The target is phosphoribosylaminoimidazole-succinocarboxamide synthase from Idiomarina loihiensis.

Target sequence: MEKRSELYRGKAKTVYHTDDPNRLVLEFRNDTSAFDGEKVEQLDDKGMVNNKFNHFIMSKLEEAGIPTQLDERLSDTESLVKKLDMIPVECVVRNVAAGSLVRRLGVEEGKELNPPTFEFFLKNDALHDPMVNEYHIQAFGWATAEQIEKMKELTFKVNDVLKALFADAGLLLVDYKLEFGVFDGEIMLGDEFTPDGCRLWDAETREKLDKDRFRQGLGGVVEAYREVAKRLGVTLD

Starting nanobody, numbered sequentially along the chain: QVQLVESGGALVQPGGSLRLSCAASGFTSRIVYMRWYRQAPGKEREWVAGMLVRFDSKSYEDSVKGRFTISRDDARNTVYLQMNSLKPEDTAVYYCNVLARRQYWGQGTQVTVSS

Predicted structure:
């Protein structure tokens, strides 16, 4: 398997072609971006920590019967993945109120949500990823009814596994965003699962150990990501 | 006090079958995930099969698909691994693993596949 030309460069990852048309290489960069690109920095080692963290998480999800795009970690910052036909929506589950939910609904940050909430967002940077419902998704042909039900099923399976896994490590899984695509007719988890795409708080103190440290200028971003990885038993060296 | 007790490991000929059991007791929180791992001499412990309890969702490592079946007896709080068409490479200590509020491991049961 040989890395070839760049396919595209995103906010925090670069995607490369390979000599296999069904496989891509993801490079996890040190770039960190928030507020639709208004705040951007490079944070030393972030790419390496996220690549290894993502590999660990995706492996645990596959053990639970959740298909993922991840094939192999190639280096400290690169992973081999299946080339998915991406479904252009994000799936978000929230166990605790935080982020845009708080602003949108005027609820208190930190409120436990029983049952957890589920939200869809359209992946469209120009429109700032607007919230959509499953009727919008079907009407505009972004996914079929069967695909929508599968994405919901898989997203809640992820919640069961990861909420418990993080709790075992003294972490509260507050919320997370997933993206899915299709490979050989099967829906699979794509993109990534890292502290860039979820909220993780210390279970006892509720200290933020995720990308909110970057968004809110709290400092210690990569140190927090390393701490989360350490608690989970992820090997970073 | 949480306890996981595996049983059913034995010496068996190639092509034979075994059923492993893991009796779980002392859990005060919901069991989320039940798994079987194995460790051959000189090798790292590897995942074999898993069951996500709430969804009754079962998954298997590629080399055991079609030969091994994970199942659960809710009434006895016991998980099983039915192993058919056993091969010498299945020789290992098999461990039960349960994820609830915390992760728990059993002591292991030896499976040996040999003429």
């Amino acid at each position: 398997m040989e890395k070839r030309s760049e396919l595209y460069r995103g906010k925090a990852k670069t995607v490369y072609h390979t000599d296999d048309p069904n496989r891509l290489v993801l490079e996890f960069r040190n770039d960190t971006s928030a507020f639709d690109g208004e705040k951007v920095e490079q944070l030393d080692d972030k790419g390496m920590v996220n690549n290894k963290f993502n590999h660990f998480i995706m492996s645990k999800l596959e053990e639970a019967g959740i298909p993922t795009q991840l094939d192999e970690r190639l280096s400290d910052t690169e992973s081999l993945v299946k080339k998915l036909d991406m479904i252009p929506v994000e799936c978000v589950v929230r166990n605790v109120a935080a982020g845009s939910l708080v602003r949108r609904l005027g609820v208190e940050e930190g409120k436990e949500l029983n049952p957890p909430t589920f939200e869809f967002f359209l992946k469209n940077d120009a429109l700032h990823d607007p919230m959509v419902n499953e009727y919008h998704i079907q009407a505009f042909g972004w996914a079929t009814a069967e695909q929508i039900e599968k994405m919901k099923e898989l997203t809640f399976k992820v919640n069961d596994v990861l909420k418990a896994l993080f709790a075992d490590a003294g972490l509260l899984l507050v919320d997370y965003k997933l993206e899915f695509g299709v490979f050989d007719g099967e829906i699979m988890l794509g993109d990534e699962f890292t502290p860039d795409g979820c909220r993780l708080w210390d279970a006892e103190t509720r200290e933020k150990l995720d990308k909110d440290r970057f968004r809110q200028g709290l400092g210690g971003v990569v140190e927090a990501y390393r701490e989360v990885a350490k608690r989970l038993g992820v090997t970073l060296d | 006090q949480v306890q996981l007790v595996e049983s059913g490991g034995a010496l068996v000929q190639p092509g034979g079958s075994l059923r492993l059991s893991c009796a779980a007791s002392g859990f005060t929180s919901r069991i989320v995930y039940m798994r079987w791992y194995r460790q051959a001499p000189g090798k790292e412990r590897e995942w074999v099969a898993g069951m996500l309890v709430r969804f009754d969702s079962k998954s298997y490592e590629d080399s055991v698909k079609g030969r091994f079946t994970i199942s659960r007896d809710d009434a006895r709080n016991t998980v099983y691994l039915q192993m058919n068409s056993l091969k010498p490479e299945d020789t290992a200590v098999y461990y039960c693993n349960v994820l609830a509020r915390r992760q728990y491991w059993g002591q292991g049961t030896q499976v040996t596949v040999s003429s």

All structures and changes in binding described here come from computation, not from measurement.

## Mutant 1

Is the effect of V32I with Y33F on affinity positive, negative, or null?

Prediction: Strongly positive. In the binder's CDR1, I32 rests against target D160 and A164, as valine did. Y33 hydrogen-bonded to the backbone of target E63 and A64 and lay against A64; F33 gives up those bonds but contacts E63, A64 and V161. Binder R35, S57 and L99 gain contacts, while R30 loses its salt bridge to target D160.

Greasier side chains plausibly suit this alanine and valine surface, though neither substitution can be credited alone. Both are carried forward into the best design so far.

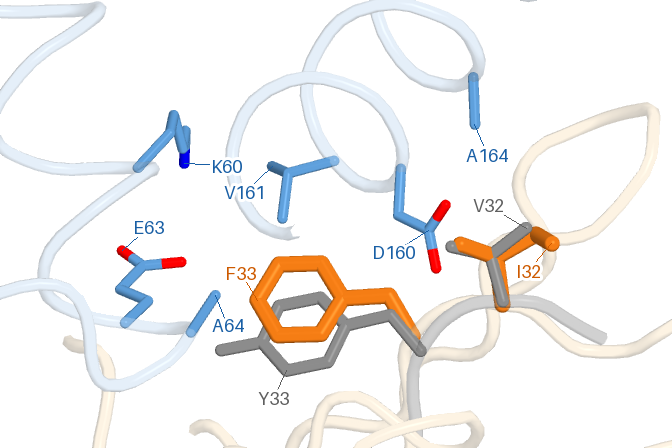
V32I and Y33F near target E63, A64, D160, V161 and A164, with old side chains gray, new ones orange and target residues blue. Dashes in these pictures mark polar contacts in a single prediction; the text goes by what most predictions agree on, which may be fewer bonds.

## Mutant 2

Does K58Y make this nanobody a better binder?

Prediction: No, it is about the same. Lysine and tyrosine at this CDR2 position both just graze target G65, so trading a charge for a ring probably matters little. The best design so far keeps K58.

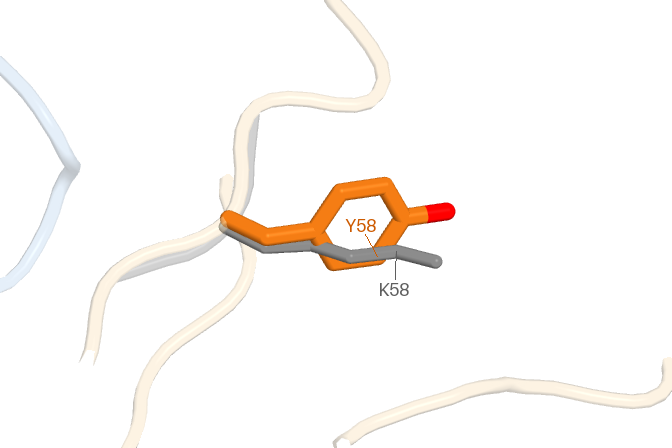
K58Y, with no target residue near enough to be drawn.

## Mutant 3

Could you advise me whether S59D weakens or strengthens the binder's grip?

Prediction: It weakens it greatly. S59, in CDR2, hydrogen-bonds to the backbone of target E62 and E63, whereas the mutant has no reliable pose. Aspartate lacks serine's donor hydroxyl and brings negative charge toward two glutamates, both likely penalties. S59 stays.

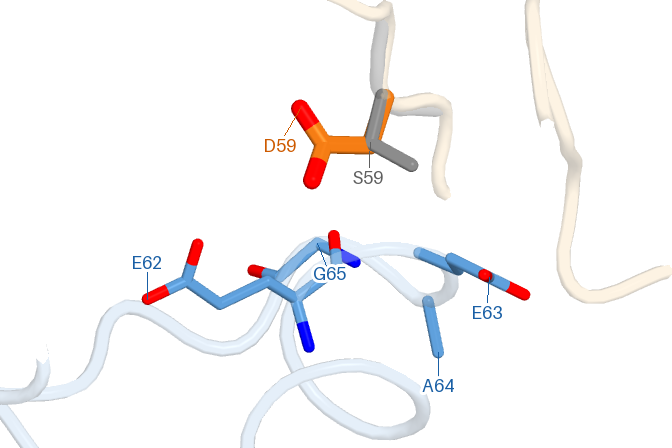
S59D overlaid on the earlier pose, near target E62, E63, A64 and G65.

## Mutant 4

Could you say whether the binder attaches better after G50H?

Prediction: No, it attaches far less well. G50, in CDR2, only brushes target E63, and with histidine the binder cannot be placed confidently. There may be no room for a ring here, so glycine's value could lie in the space it leaves. G50 is retained.

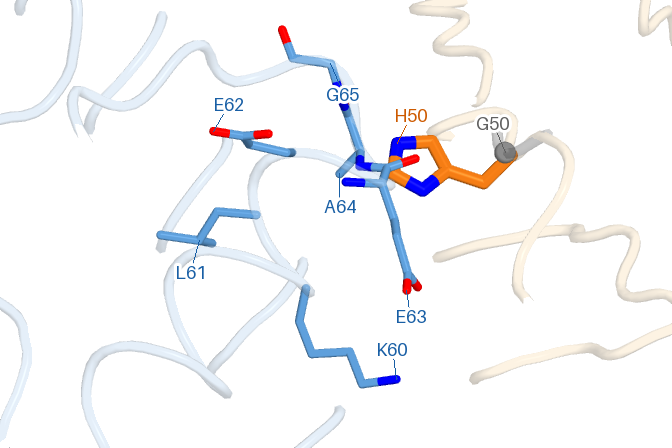
G50H overlaid on the earlier pose, beside target residues K60 through G65.

## Mutant 5

Is the effect of R54S on affinity positive, negative, or null?

Prediction: Strongly negative. R54, in CDR2, forms a salt bridge with target D160. Serine is short and uncharged, and no dependable pose emerges, which suggests that this charge pair anchors the loop. The substitution is dropped.

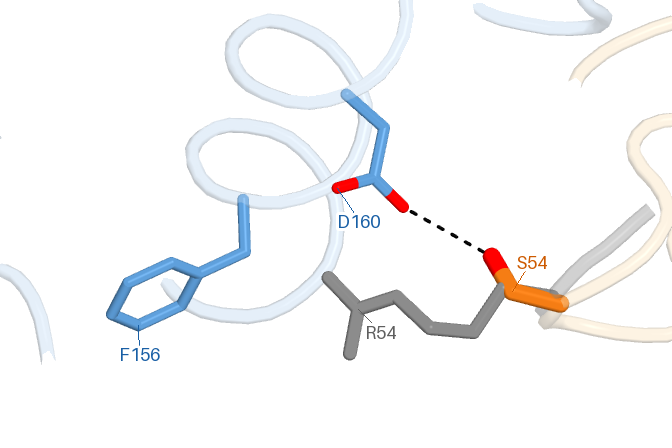
R54S near target F156 and D160.

## Mutant 6

Does L99V make this nanobody a better binder?

Prediction: No, a much worse one. L99, in CDR3, nestles against target A164 and L165; with valine the binding geometry becomes uncertain. Valine is also hydrophobic but one carbon shorter, so reach may matter. Leucine stays.

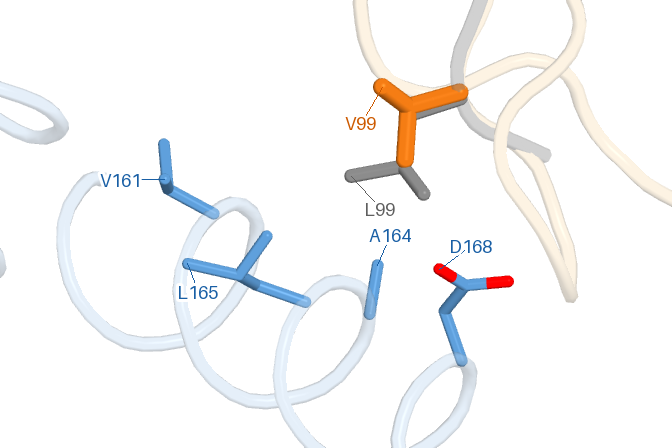
L99V overlaid on the earlier pose, near target V161, A164, L165 and D168.

## Mutant 7

Could you tell me whether F33L weakens or strengthens the grip?

Prediction: Neither, the grip is essentially unchanged. Of the three target residues that F33 touches, leucine keeps only A64. The contacts that binder R35, S57 and L99 gained in mutant 1 disappear, while R30 regains its salt bridge to target D160, perhaps compensating. An aromatic ring seems optional here, but the best design so far keeps F33.

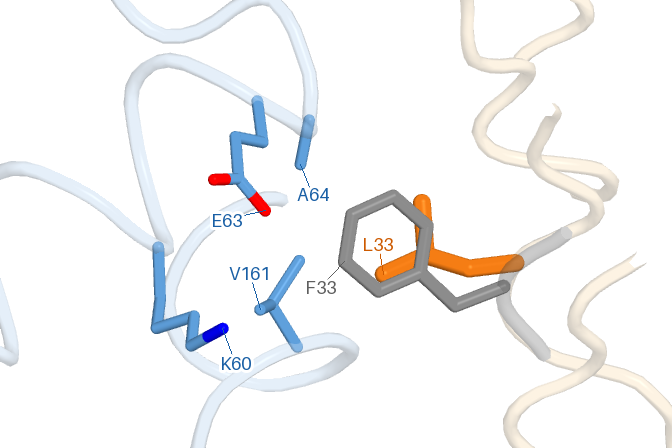
F33L near target K60, E63, A64 and V161.

## Mutant 8

After L99I and R102K, does the binder attach better than before?

Prediction: No, it attaches far less well. In CDR3, L99 lies against target A164 and L165, and R102 skims D168; the mutant yields no trustworthy pose. Both substitutions are conservative, but isoleucine branches near the backbone, as valine does, and may fit poorly. Their effects cannot be separated, and neither is kept.

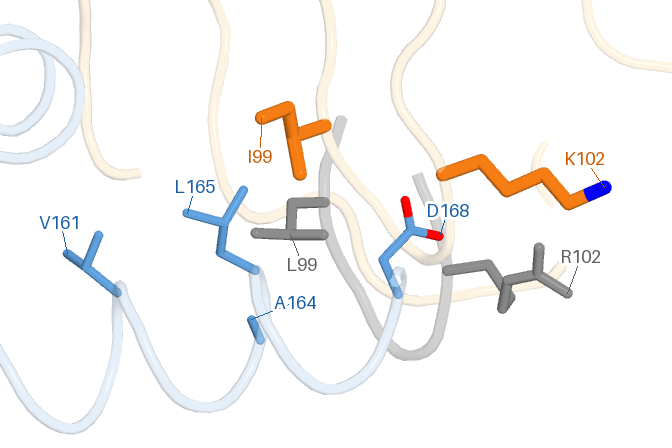
L99I and R102K near target V161, A164, L165 and D168.

## Mutant 9

Is the effect of S57A on affinity positive, negative, or null?

Prediction: Strongly negative. S57, in CDR2, hydrogen-bonds to the backbone of target A64. Alanine merely grazes target A64 and K157, and binder R35 stops packing against target E63. The missing hydroxyl is a likely cause, but mutant 7 loses the same two contacts harmlessly, so they do not fully explain the result. S57 stays.

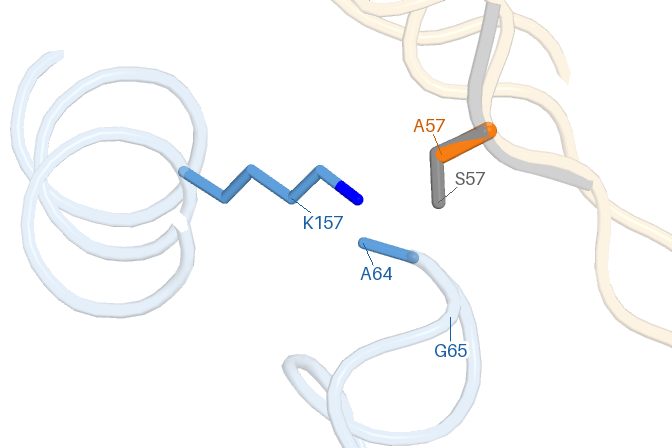
S57A near target A64, G65 and K157.

## Mutant 10

Do R54M and F55D make this nanobody a better binder?

Prediction: No, a much worse one. In CDR2, R54 pairs with target D160 while F55 lies across F156, K157 and D160. The mutant has no convincing pose. Methionine cannot form the salt bridge, and aspartate replaces a broad ring with a charge that D160 would repel. Either could be responsible, and both are discarded.

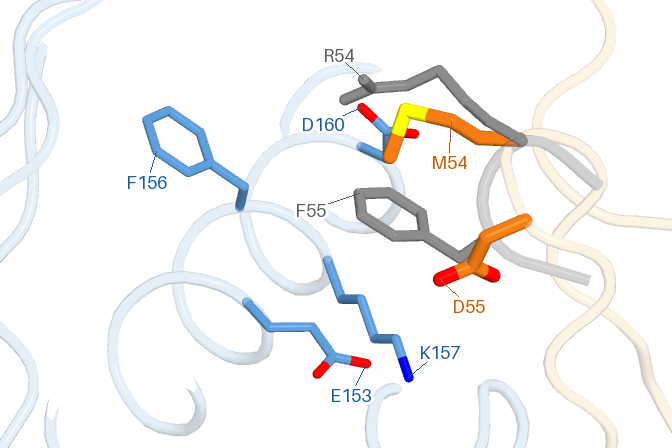
R54M and F55D overlaid on the earlier pose, near target E153, F156, K157 and D160.

## Mutant 11

Could you advise me whether R30K with F33R weakens or strengthens the grip?

Prediction: The pair weakens it greatly, leaving the pose unresolved. Binder R30 has no lasting target contact, whereas F33 sits against target E63, A64 and V161. A charge in that largely nonpolar spot is the likelier culprit, though this mutant does not isolate it. Neither substitution is adopted.

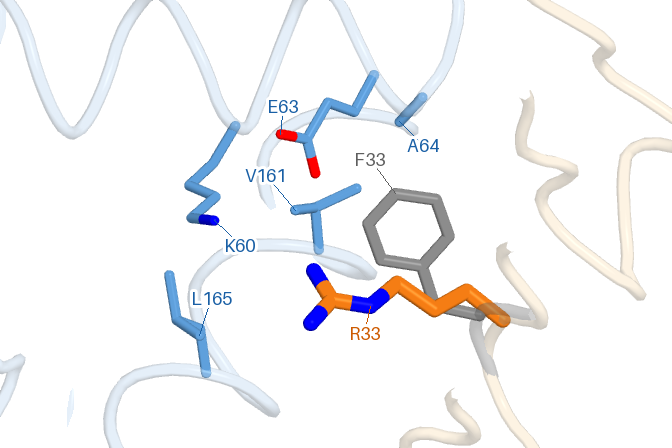
F33R near target K60, E63, A64, V161 and L165.

## Mutant 12

Could you say whether the binder attaches better after F55H and L99M?

Prediction: No, it attaches far less well. Binder F55 covers target F156, K157 and D160, and L99 meets A164 and L165; the mutant cannot be positioned reliably. Histidine is smaller and more polar than phenylalanine, and methionine is more flexible than leucine, so either patch might suffer. Both original residues stay.

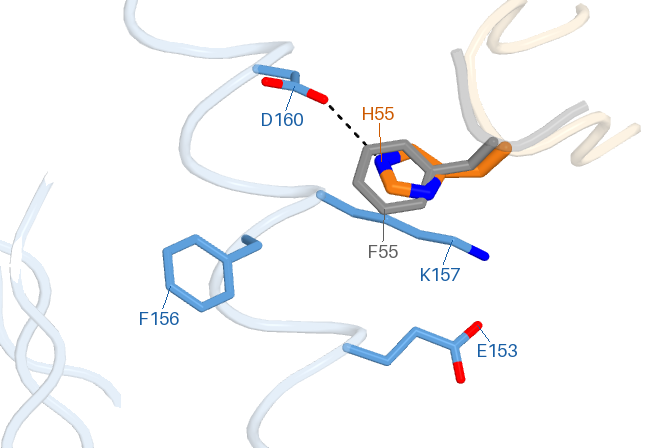
F55H near target E153, F156, K157 and D160.

## Mutant 13

Is the effect of L99S on affinity positive, negative, or null?

Prediction: Strongly negative, with no dependable pose. Serine is small and polar, and presumably cannot replace leucine against target A164 and L165. As with valine, a shorter side chain seems to serve this patch poorly. L99 is retained.

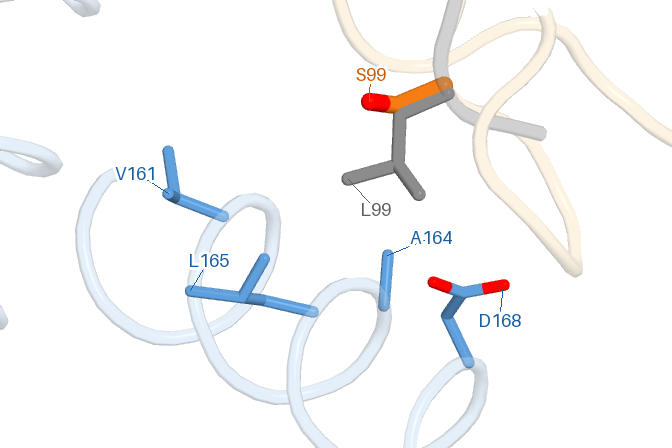
L99S overlaid on the earlier pose, near target V161, A164, L165 and D168.

## Mutant 14

Do R35V and L99V make this nanobody a better binder?

Prediction: No, a much worse one. R35, in CDR1, packs and forms a salt bridge with target E63, although it lies near the like-charged K60. V35 makes no lasting contact. V99 loses target L165 and only brushes A164. Binder F33 loses target V161 and S57 its bond to A64, while binder Q103 gains packing on target D168.

L99V alone is already predicted to be very costly, so the share due to R35V is unknown. Neither is kept.

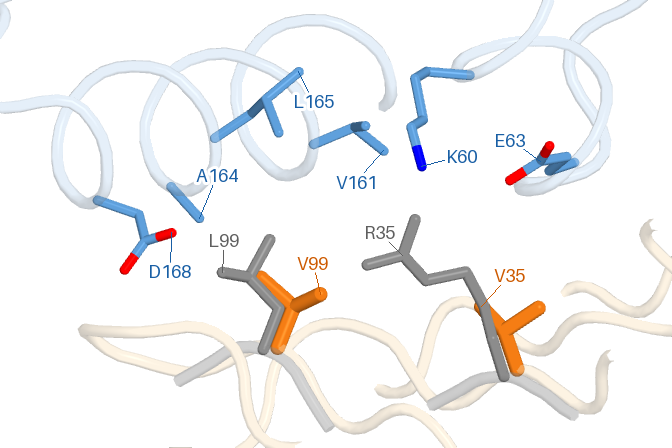
R35V and L99V near target K60, E63, V161, A164, L165 and D168.

## Mutant 15

Could you tell me whether R30S weakens or strengthens the grip?

Prediction: It strengthens it. Neither arginine nor serine at this CDR1 position holds a steady contact with the target, so the contacts do not explain the gain. Shedding a long, unpaired charged side chain may help the loop settle. R30S joins V32I and Y33F in the best design so far.

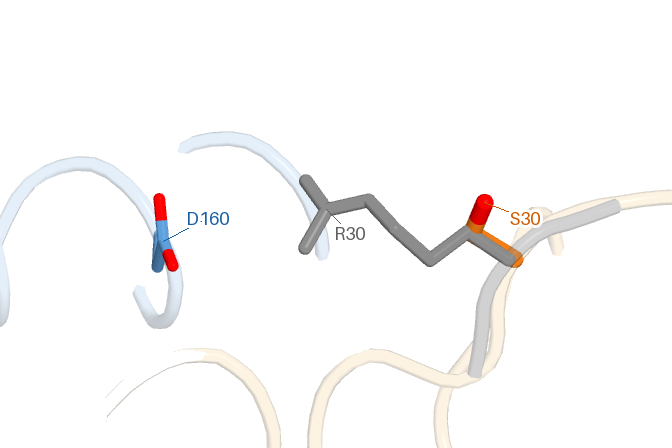
R30S near target D160.

## Mutant 16

After R54S and L99R, does the binder attach better than before?

Prediction: No, it attaches far less well, and no credible pose is found. Serine cannot keep R54's salt bridge to target D160, and arginine brings charge to where leucine meets target A164 and L165. R54S alone could account for this, leaving the effect of L99R uncertain. Both are dropped.

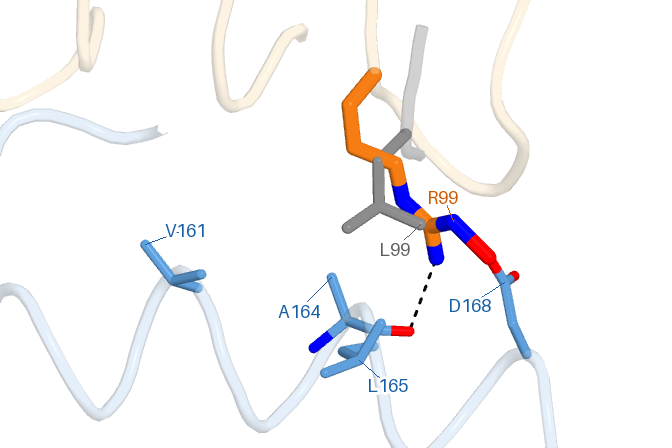
L99R near target V161, A164, L165 and D168.

## Mutant 17

Is the effect of F33Y with L99S on affinity positive, negative, or null?

Prediction: Strongly negative. Y33 keeps packing on target V161 but not E63 or A64, and S99 loses target L165 and scarcely reaches A164. Binder R35, F55 and S57 each lose a contact, while Q103 gains one with target D168. L99S could explain the decline by itself, so tyrosine's part is unclear. Neither is carried forward.

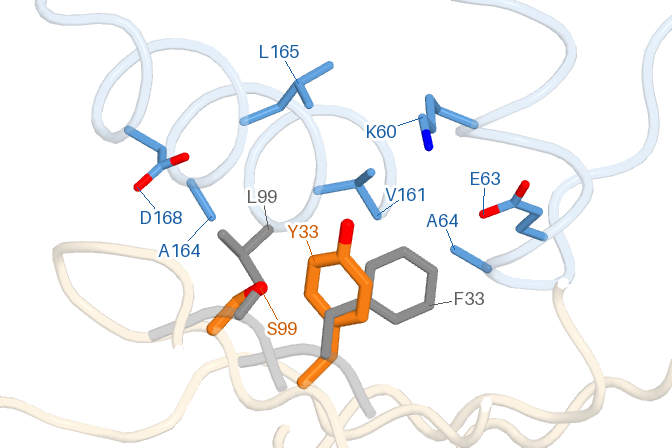
F33Y and L99S near target K60, E63, A64, V161, A164, L165 and D168.

## What this target wants

The best design overall is mutant 15, carrying R30S, V32I and Y33F. It is predicted to bind far better than the starting nanobody, and its modelled interface is moderately confident.

Final sequence: QVQLVESGGALVQPGGSLRLSCAASGFTSSIIFMRWYRQAPGKEREWVAGMLVRFDSKSYEDSVKGRFTISRDDARNTVYLQMNSLKPEDTAVYYCNVLARRQYWGQGTQVTVSS

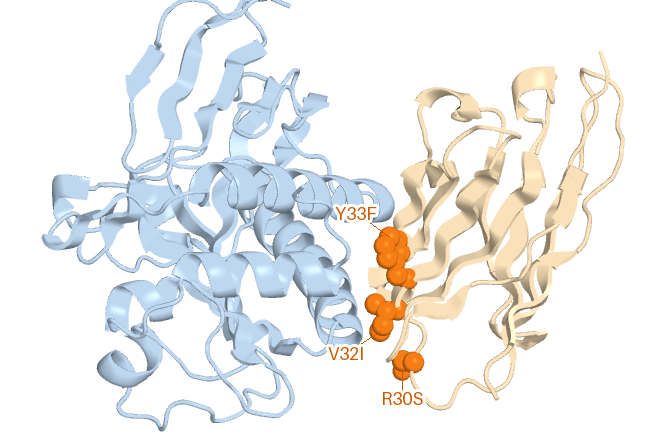
The whole final complex, with the target pale blue, the binder pale orange and side chains that differ from the start as orange spheres.

The predictions favor a hydrophobic center against the target's helical residues A64, V161, A164 and L165. The binder supplies it with I32, phenylalanine or leucine at 33, L52 and specifically leucine at 99, while F55 covers target F156, K157 and D160.

Around that center, they favor arginine at binder 54 for target D160, serines at 57 and 59 for the target backbone around E63 to G65, and glycine at 50. In the final model, binder R35, Y37 and W47 engage target E63, and binder R102 and Q103 engage target D168, though none of these is tested alone. Serine is preferred to arginine at binder 30, and position 58 tolerates tyrosine.

The predictions disfavor a shorter side chain at binder 99, bulk at 50, an acid at 59, and loss of the charge at 54 or the hydroxyl at 57. Charge at 33 and polar residues at 55 also look unfavorable, but that evidence comes only from double mutants.